# Redesigning a nanobody against a DUF2750 protein

Our target was a DUF2750 domain-containing protein from Gammaproteobacteria.

Target sequence: MTDTNPPSADFMAQVQATQTLWALQDQASEGWVVLDSINFENADVMPVWSSIELAKSHCVDEWKDYVPMSISLADWLEFWVEDLAEDNVLIGVEWRDGGEYIELELVEFSQMVAKLETL

Starting nanobody, numbered sequentially rather than by an antibody scheme: EVQLVESGGGLVQPGGSLRLSCAASGFEFILYLMSWVRQAPGKGLEWVATISGFLGLIDYVDSVKGRFTISRDNAKKSLYLQMNSLRAEDTAVYYCAKMHSRTREITSRGQGTLVTVSS

Structure prediction before any mutation:
């Protein structure tokens, strides 16, 4: 069962202020990182964060070879959503150690952040 | 399967108006850049107007600026073209087109609707 939690007010405020989402890049392949979903069997997830610091804090242990990768909100909405729709992945939002691992459908997440775009 | 069905064409006098509609199905409509393109008798395809999905960013070919208005209703998965102050040179088959955002190439189009502007 999908527990549909909206992104936090802090996440939304930070994305609005910076107009940027942060994902992870695999250093070896230079591709963006997609993982197994935490909440759903046989589903993939692309984690994103509101800041480079939050994204970087996860680049340890088994994720030590990943680096933060910035995506402008305009690029997300114009190009990335199309690419990600073909891969049928969920979006992991603002994950923190010990916190709740929110996963949203691509269109749902993108509609929410589209309200923040200023260009 | 992607389907795009145009309607609203017809015979109209110079200075008249028509409203074209396009019903889309088989894909997640909001994700994609959508265009109207047209083909006059004996000529190649001419791009007319484009509207983006999430942000609704619009562009027109110069010859129709101020006369044509593109719009979309993402909830109804529909694309529209309001054509005012029609001229003989607007006579064409008009196609609704799904676009690839990065390449700006047509990935799908309908069978078109004929607009004839004549006395």
């Amino acid at each position: 069962m999908t527990d549909t939690n909206p992104p936090s007010a802090d996440f939304m405020a930070q994305v609005q202020a910076t107009q940027t989402l942060w994902a992870l890049q695999d250093q070896a392949s230079e591709g963006w990182v997609v993982l197994d979903s935490i909440n759903f069997e046989n589903a993939d997830v692309m984690p994103v964060w509101s800041s480079i610091e939050l994204a970087k804090s996860h680049c340890v242990d088994e994720w030590k070879d990943y680096v933060p990768m910035s995506i402008s909100l305009a690029d997300w909405l114009e190009f990335w959503v199309e690419d990600l729709a073909e891969d049928n992945v969920l979006i992991g939002v603002e994950w923190r150690d010990g916190g709740e691992y929110i996963e949203l459908e691509l269109v749902e997440f993108s509609q929410m952040v589209a309200k923040l775009e200023t260009l | 399967e992607v389907q795009l069905v145009e309607s609203g064409g017809g015979l109209v006098q110079p200075g008249g108006s028509l409203r074209l509609s396009c019903a889309a199905s088989g894909f997640e409509f909001i994700l994609y850049l959508m265009s109207w393109v047209r083909q006059a008798p004996g000529k190649g395809l001419e791009w007319v107007a484009t509207i983006s999905g999430f942000l609704g960013l619009i562009d027109y070919v110069d010859s129709v600026k101020g006369r044509f208005t593109i719009s979309r209703d993402n909830a109804k998965k529909s694309l529209y073209l309001q054509m005012n102050s029609l001229r003989a040179e607007d006579t064409a088959v008009y196609y609704c087109a799904k676009m690839h955002s990065r390449t700006r190439e047509i990935t799908s189009r309908g069978q078109g609707t004929l607009v004839t502007v004549s006395s």

Every structure and binding effect here was computed, and none was measured.

## Round 1: Y32F/L57K

We began with Y32F/L57K, and our model estimated that it boosted binding. In the nanobody's CDR1, Y32 had rested against target E82, and phenylalanine kept that contact without the hydroxyl. In CDR2, L57 had just grazed target L119, while the new lysine grazed A74 instead.

A positive charge may have suited this acidic target, but the contacts offered no clear explanation, and we could not credit either mutation alone. The double mutant became the parent, the design on which the next mutations were made.

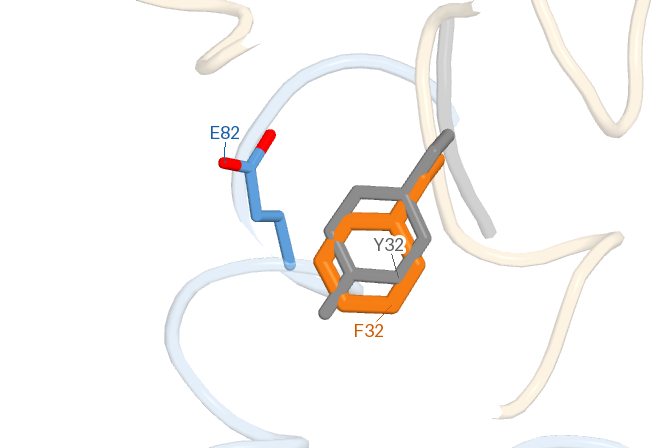
Y32F beside target E82, with the old side chain in gray, the new one in orange and the target residue in blue. Dashes in these pictures mark polar contacts in a single prediction; the text counts only contacts that most of the models share.

## Round 2: R102H

The R102H variant looked like a worse binder than the parent in the prediction. In CDR3, R102 had done two jobs, lying against target F79 and forming a salt bridge with D83. Histidine managed only the first, presumably because it is shorter and mostly uncharged at neutral pH. Over in CDR1, I30 also lost its packing against target Q111. We kept the arginine.

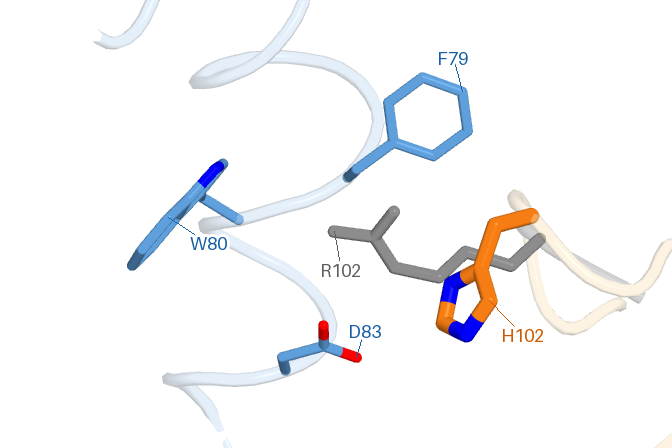
R102H with target residues F79, W80 and D83.

## Round 3: F54T/M99K

Relative to the parent, F54T/M99K greatly weakened the predicted association with the target. Consider where F54 had been: its ring reached from CDR2 to target L77, V81, S110, Q111 and A114, a largely nonpolar patch on the helices. M99, in CDR3, had only brushed target E82.

The model could not place the variant with confidence, so we had no new contacts to inspect. Trading a broad ring for a small polar side chain seemed the likelier cause, although the lysine could have contributed. Neither mutation was kept.

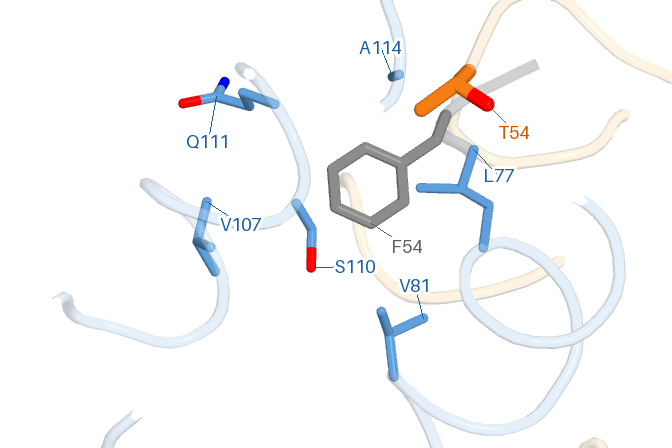
F54T, with the variant laid onto the parent's pose, among target L77, V81, V107, S110, Q111 and A114.

## Round 4: F54W/L55M

According to the prediction, the F54W/L55M variant bound the target far worse than the parent. These CDR2 neighbors had shared target L77, with F54 covering the helical patch and L55 also reaching E117. After the change, no reliable binding arrangement emerged.

Notice that both replacements were still hydrophobic. Perhaps tryptophan was too bulky for the space that phenylalanine filled, but we could not separate its effect from the methionine's. The parent stayed as it was.

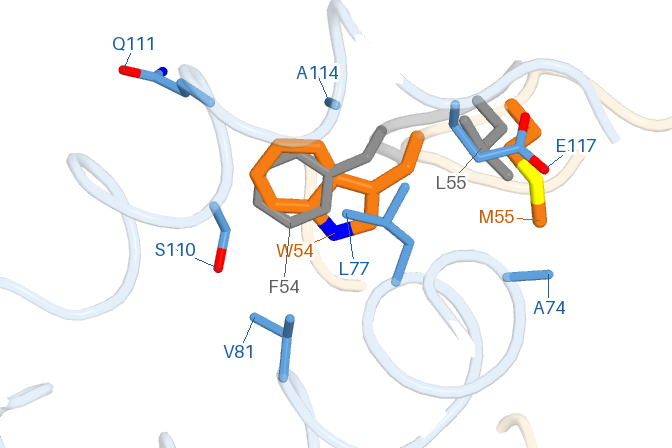
F54W/L55M with target A74, L77, V81, S110, Q111, A114 and E117.

## Round 5: I30T

Our model estimated that I30T diminished binding. In CDR1, isoleucine had leaned against target Q111, whereas threonine hardly reached it. Both side chains branch near the backbone, but threonine is smaller and more polar, so the cost plausibly came from giving up some nonpolar surface. We retained I30.

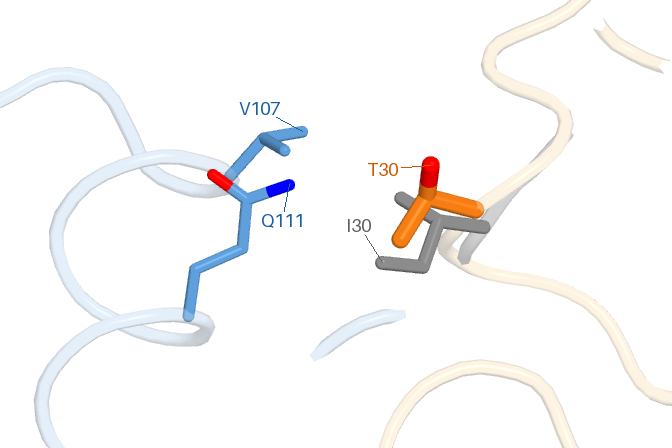
I30T next to target V107 and Q111.

## Round 6: L55H/H100Y

The L55H/H100Y variant looked like a better binder than the parent in the model. In CDR2, L55 had touched target L77 and E117; histidine sat against A74 and E117 and made a hydrogen bond to E117. In CDR3, tyrosine preserved the contact that H100 had with target E82 and extended to E86, adding packing and a hydrogen bond there.

The surroundings adjusted as well. Binder F32 picked up target A85, and binder L33 made a backbone hydrogen bond to target E82, while binder I30 slipped away from target Q111. Each new side chain offered a hydrogen bond donor to a glutamate, a plausible source of the gain, though their shares were unknown. Both went into the new parent.

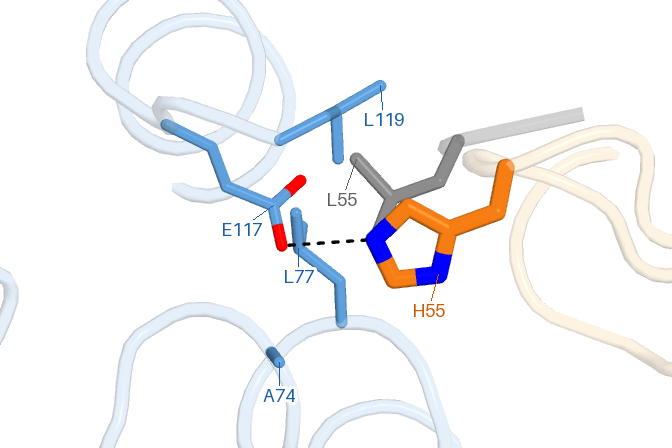
L55H with target A74, L77, E117 and L119.

## Round 7: L31N/F54N

Compared with this new parent, L31N/F54N sharply weakened the computed association. L31, in CDR1, had nestled against target V81, L106 and V107, and it shared V81 with binder F54. Together they had covered a connected, mostly hydrophobic surface.

With asparagine at both positions, the model found no convincing complex. Small amides, which interact well with water, were probably poor partners for that surface. We dropped both.

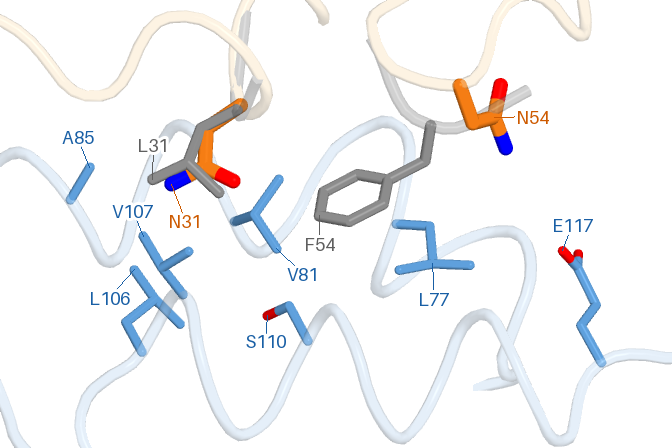
L31N/F54N, with the variant laid onto the parent's pose, near target L77, V81, A85, L106, V107, S110 and E117.

## Round 8: L31F/F54N

The L31F/F54N variant was predicted to bind far worse than the parent. Again, the packing of binder L31 and F54 around target V81 gave way to an uncertain placement. This time position 31 remained hydrophobic, so suspicion fell on F54N, the mutation shared with the previous round, although it had not been isolated. The parent was unchanged.

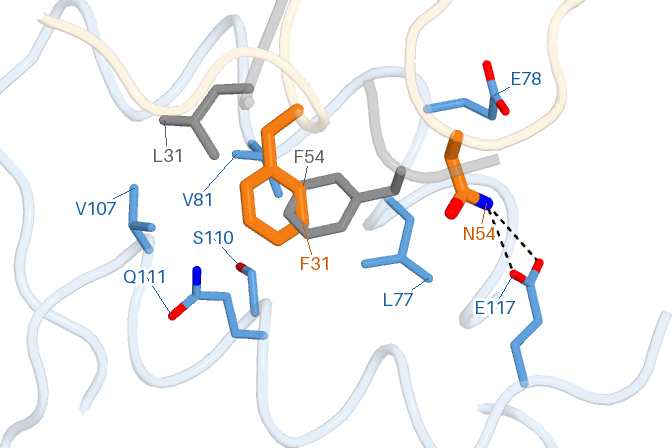
L31F/F54N with target L77, E78, V81, V107, S110, Q111 and E117.

## Round 9: R102H

R102H came up again, now on the updated parent, and our model estimated that it reduced binding. As before, histidine stayed against target F79 but lacked arginine's salt bridge to D83. No loss appeared elsewhere this time, which strengthened the inference that the charge pair itself mattered. R102 stayed.

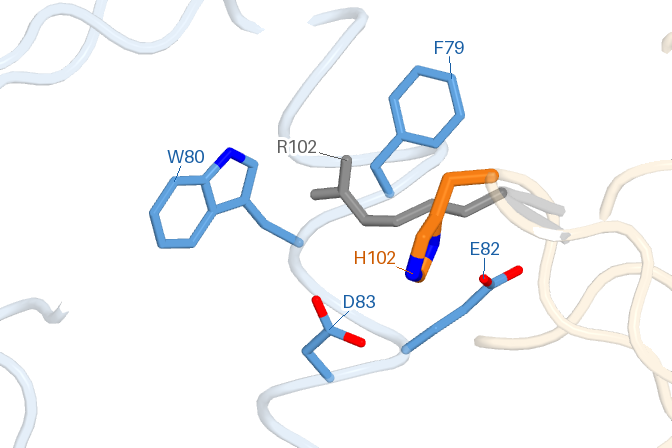
R102H beside target F79, W80, E82 and D83.

## Round 10: F54L/S101Y

In the calculation, F54L/S101Y looked like a much worse binder than the parent. S101, in CDR3, had fitted against target F79 and held E82 through both backbone and side-chain hydrogen bonds, while F54 had covered its helical patch.

The variant gave no trustworthy structure of the complex. Tyrosine may have crowded the serine's site, and leucine, though hydrophobic, may have lacked the ring's reach. Either could have been responsible, and neither went forward.

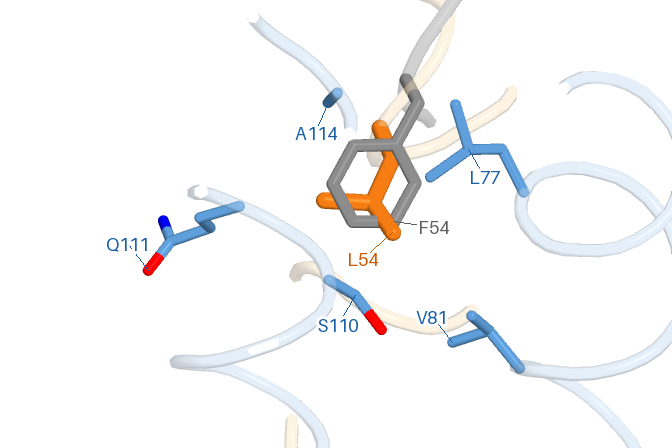
F54L among target L77, V81, S110, Q111 and A114.

## Round 11: F54T

Relative to the parent, F54T alone severely weakened the modelled association. Where phenylalanine had spanned the target from L77 and V81 across to S110, Q111 and A114, threonine left the model unable to settle on a binding mode.

Here we had a clean comparison: this substitution did not need M99K, its companion in round 3, to do the damage. The ring appeared to be an anchor for the interface, and we kept it.

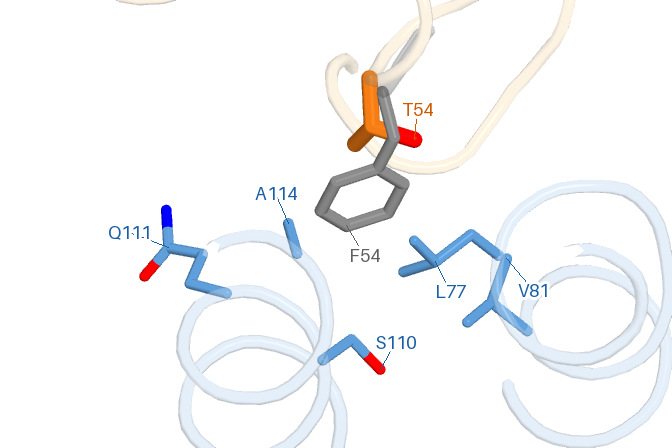
F54T, with the variant superimposed on the parent's pose, facing target L77, V81, S110, Q111 and A114.

## Round 12: R102Y

According to the prediction, the R102Y variant bound far more weakly than the parent. Arginine had engaged target F79 and D83, but with tyrosine the nanobody could not be positioned reliably.

You might have expected an aromatic ring to suit F79. However, tyrosine could not supply the salt bridge, and its rigid ring, larger than histidine's, may also have fitted badly. We set it aside.

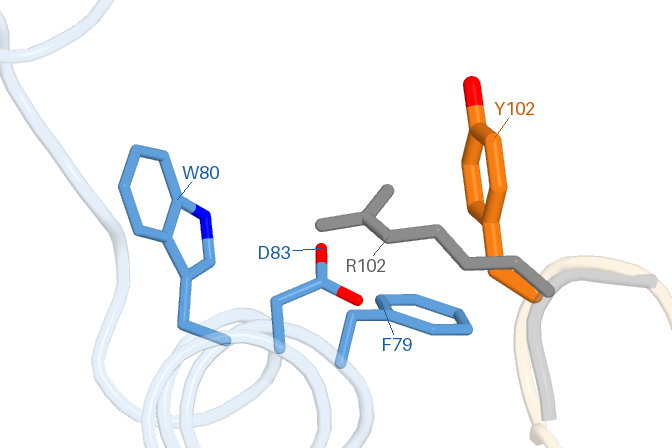
R102Y with target F79, W80 and D83.

## Round 13: L31F/F32Y

Our model estimated that L31F/F32Y left binding about the same. In CDR1, F31 kept the leucine's contacts with target V81, L106 and V107 and added A85. Next door, Y32 stayed on target E82, gave up A85 and gained a hydrogen bond to E86.

Meanwhile, binder L33 lost its backbone hydrogen bond to target E82, and binder Y100 lost its packing against E86. The gains and losses may simply have cancelled. Position 31 could apparently hold a larger hydrophobic group in this pairing, but the parent kept L31 and F32.

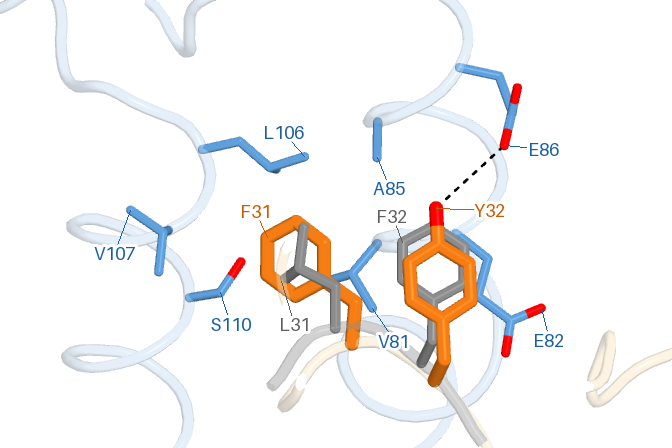
L31F/F32Y with target V81, E82, A85, E86, L106, V107 and S110.

## Round 14: M99N/Y100R

The M99N/Y100R variant looked like a far worse binder than the parent in the prediction. At CDR3 position 99, asparagine only skimmed target E82, as methionine had. At position 100, arginine exchanged the tyrosine's contacts with target E82 and E86 for a salt bridge to D83.

Those contacts did not readily explain so large a drop. The exchange might have been unfavorable, or M99 might have supported the loop's shape, and this pair alone could not tell us which. The variant was discarded.

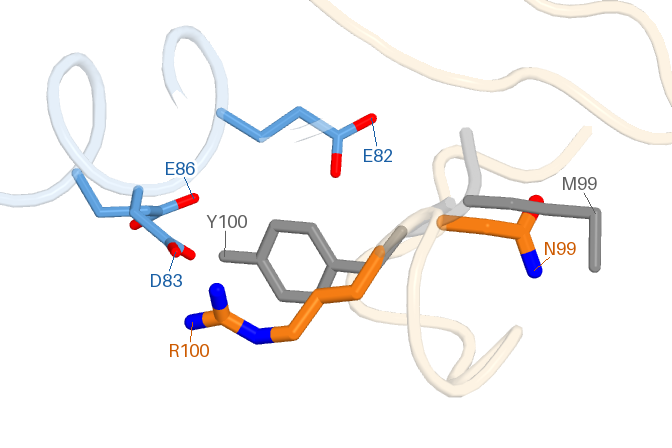
M99N/Y100R near target E82, D83 and E86.

## Round 15: I30Q/S101D

Against the parent, I30Q/S101D greatly weakened the predicted association. By now, binder I30 made only glancing contact with target V107 and Q111, whereas S101 was still against F79 and hydrogen bonded to E82.

No dependable complex emerged for the variant. Aspartate would have put a negative charge close to target E78 and E82, so repulsion was a reasonable guess, though I30Q may have added to the loss. We kept neither.

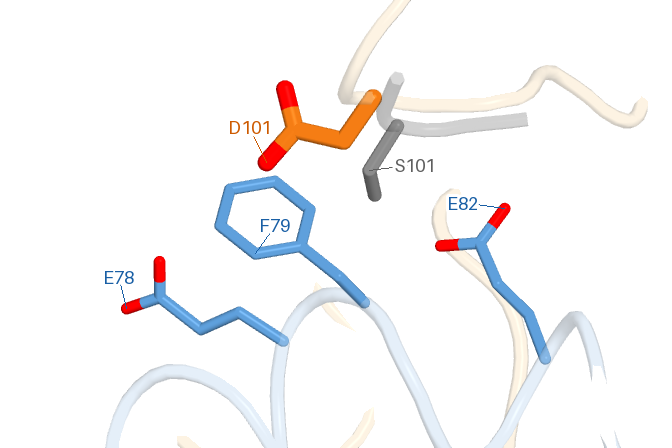
S101D beside target E78, F79 and E82.

## Round 16: L31N/S101R

The prediction had L31N/S101R binding the target far worse than the parent. Two different sites were affected: the hydrophobic contact of binder L31 with target V81, L106 and V107, and the close polar fit of binder S101 at E82. The model could not locate the variant on the target with any certainty. Lost nonpolar packing, added bulk or both could have explained it, and the parent stood.

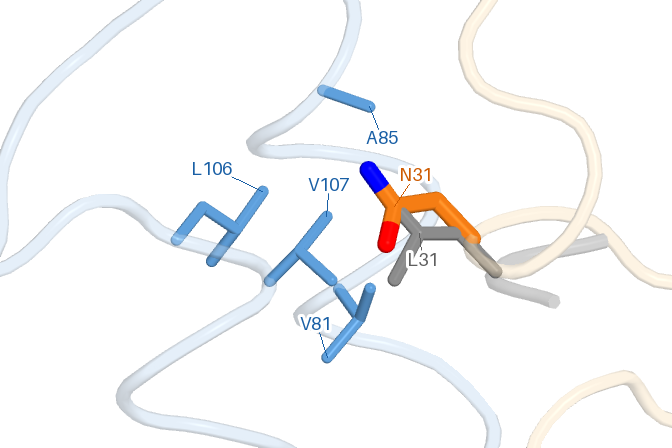
L31N with target V81, A85, L106 and V107.

## Round 17: S101R

Our model estimated that S101R by itself drastically diminished binding. Serine's contacts with target F79 and E82 gave way to no well-defined interface, even with binder L31 intact.

So a nearby glutamate was not enough to make arginine welcome. Taken with the tyrosine and aspartate variants, this suggested that position 101 needed a small, neutral side chain able to hydrogen bond at close range. S101 remained.

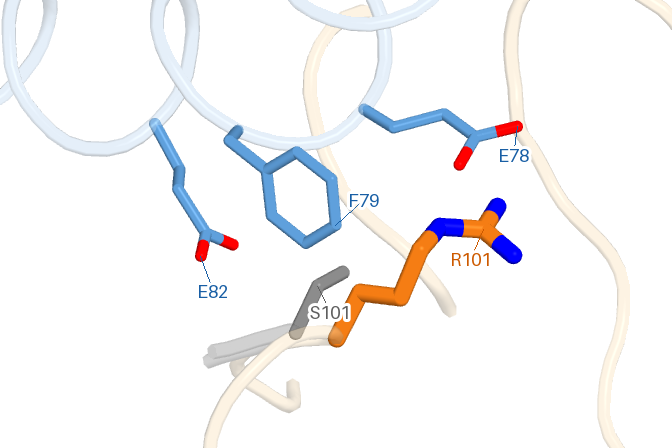
S101R with target E78, F79 and E82.

## Round 18: Y100R

The Y100R variant looked like a better binder than the parent in the model. Tyrosine had lain against target E82 and E86 and hydrogen bonded to E86. Arginine instead formed salt bridges with both E82 and D83, its long, positively charged side chain apparently well matched to these adjacent acids.

Now recall round 14, where the same mutation on the same parent came with M99N and bridged only to D83. The comparison pointed to M99N as the liability there, perhaps through an effect on the shape of CDR3. Y100R was carried forward.

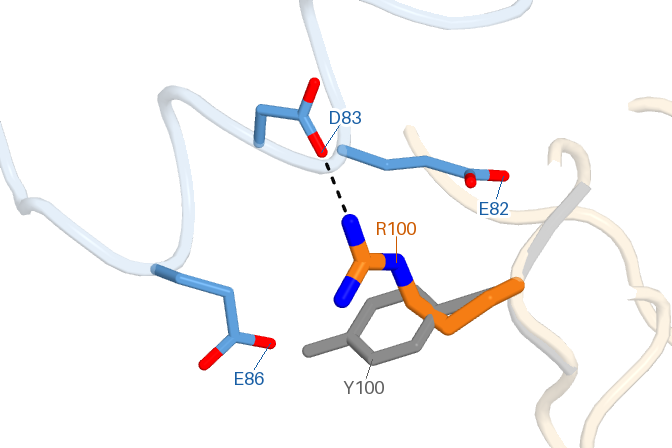
Y100R with target E82, D83 and E86.

## Round 19: L31I/R102S

Relative to that parent, L31I/R102S greatly weakened the computed association. Binder I31 kept target V81 and V107 but traded L106 for E82. Binder S102 still touched target F79, without the salt bridge to D83.

The changes spread further: binder F54 lost target A114, R100 lost its bridge to target E82, and S101 lost a hydrogen bond to the backbone of target E78, although binder I30 regained Q111. Removing R102 fitted the earlier losses at that position, but the reshaped side chain at 31 could also have contributed. Neither was adopted.

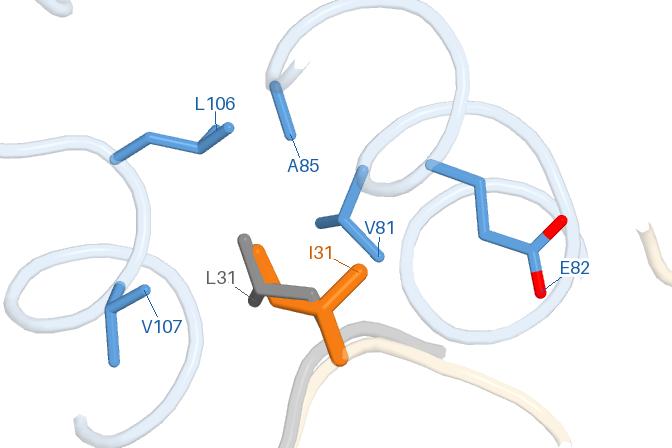
L31I among target V81, E82, A85, L106 and V107.

## The resulting design

The best design overall came from round 18. It carried Y32F/L55H/L57K/H100R and was predicted to bind far better than the starting nanobody, with a confidently modelled interface.

Final sequence: EVQLVESGGGLVQPGGSLRLSCAASGFEFILFLMSWVRQAPGKGLEWVATISGFHGKIDYVDSVKGRFTISRDNAKKSLYLQMNSLRAEDTAVYYCAKMRSRTREITSRGQGTLVTVSS

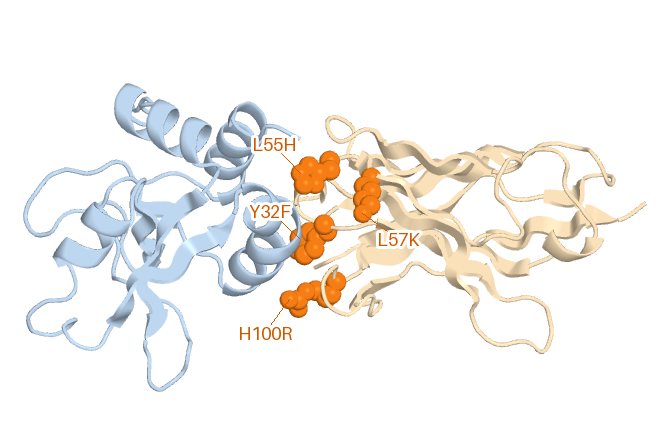
The whole final complex, with the target in pale blue, the nanobody in pale orange and the side chains that differ from the start as orange spheres.

## What this target wanted from a binder

First, the predictions favored hydrophobic cover for the helical surface around target V81, supplied by binder F54 and L31. Every variant that replaced F54 fared far worse, although only threonine was tried alone. Position 31 tolerated phenylalanine alongside F32Y, and isoleucine was preferred to threonine at position 30.

Second, they favored a precise CDR3 arrangement against target F79, E82 and D83: arginines at binder positions 100 and 102 for salt bridges, with a small serine between them for hydrogen bonds. Around this core, binder F32 lay against target E82 and A85, and binder H55 hydrogen bonded to target E117. Those two, like binder K57, arrived in paired mutations, so their individual value remained uncertain.

Finally, the predictions argued against replacing the binder's F54, putting bulk or charge at 101, removing the positive charge at 102, or changing M99 to asparagine, even though M99 scarcely met the target. Positive charge was favored on this acidic surface, but seemingly only where the side chain had room to reach its partner.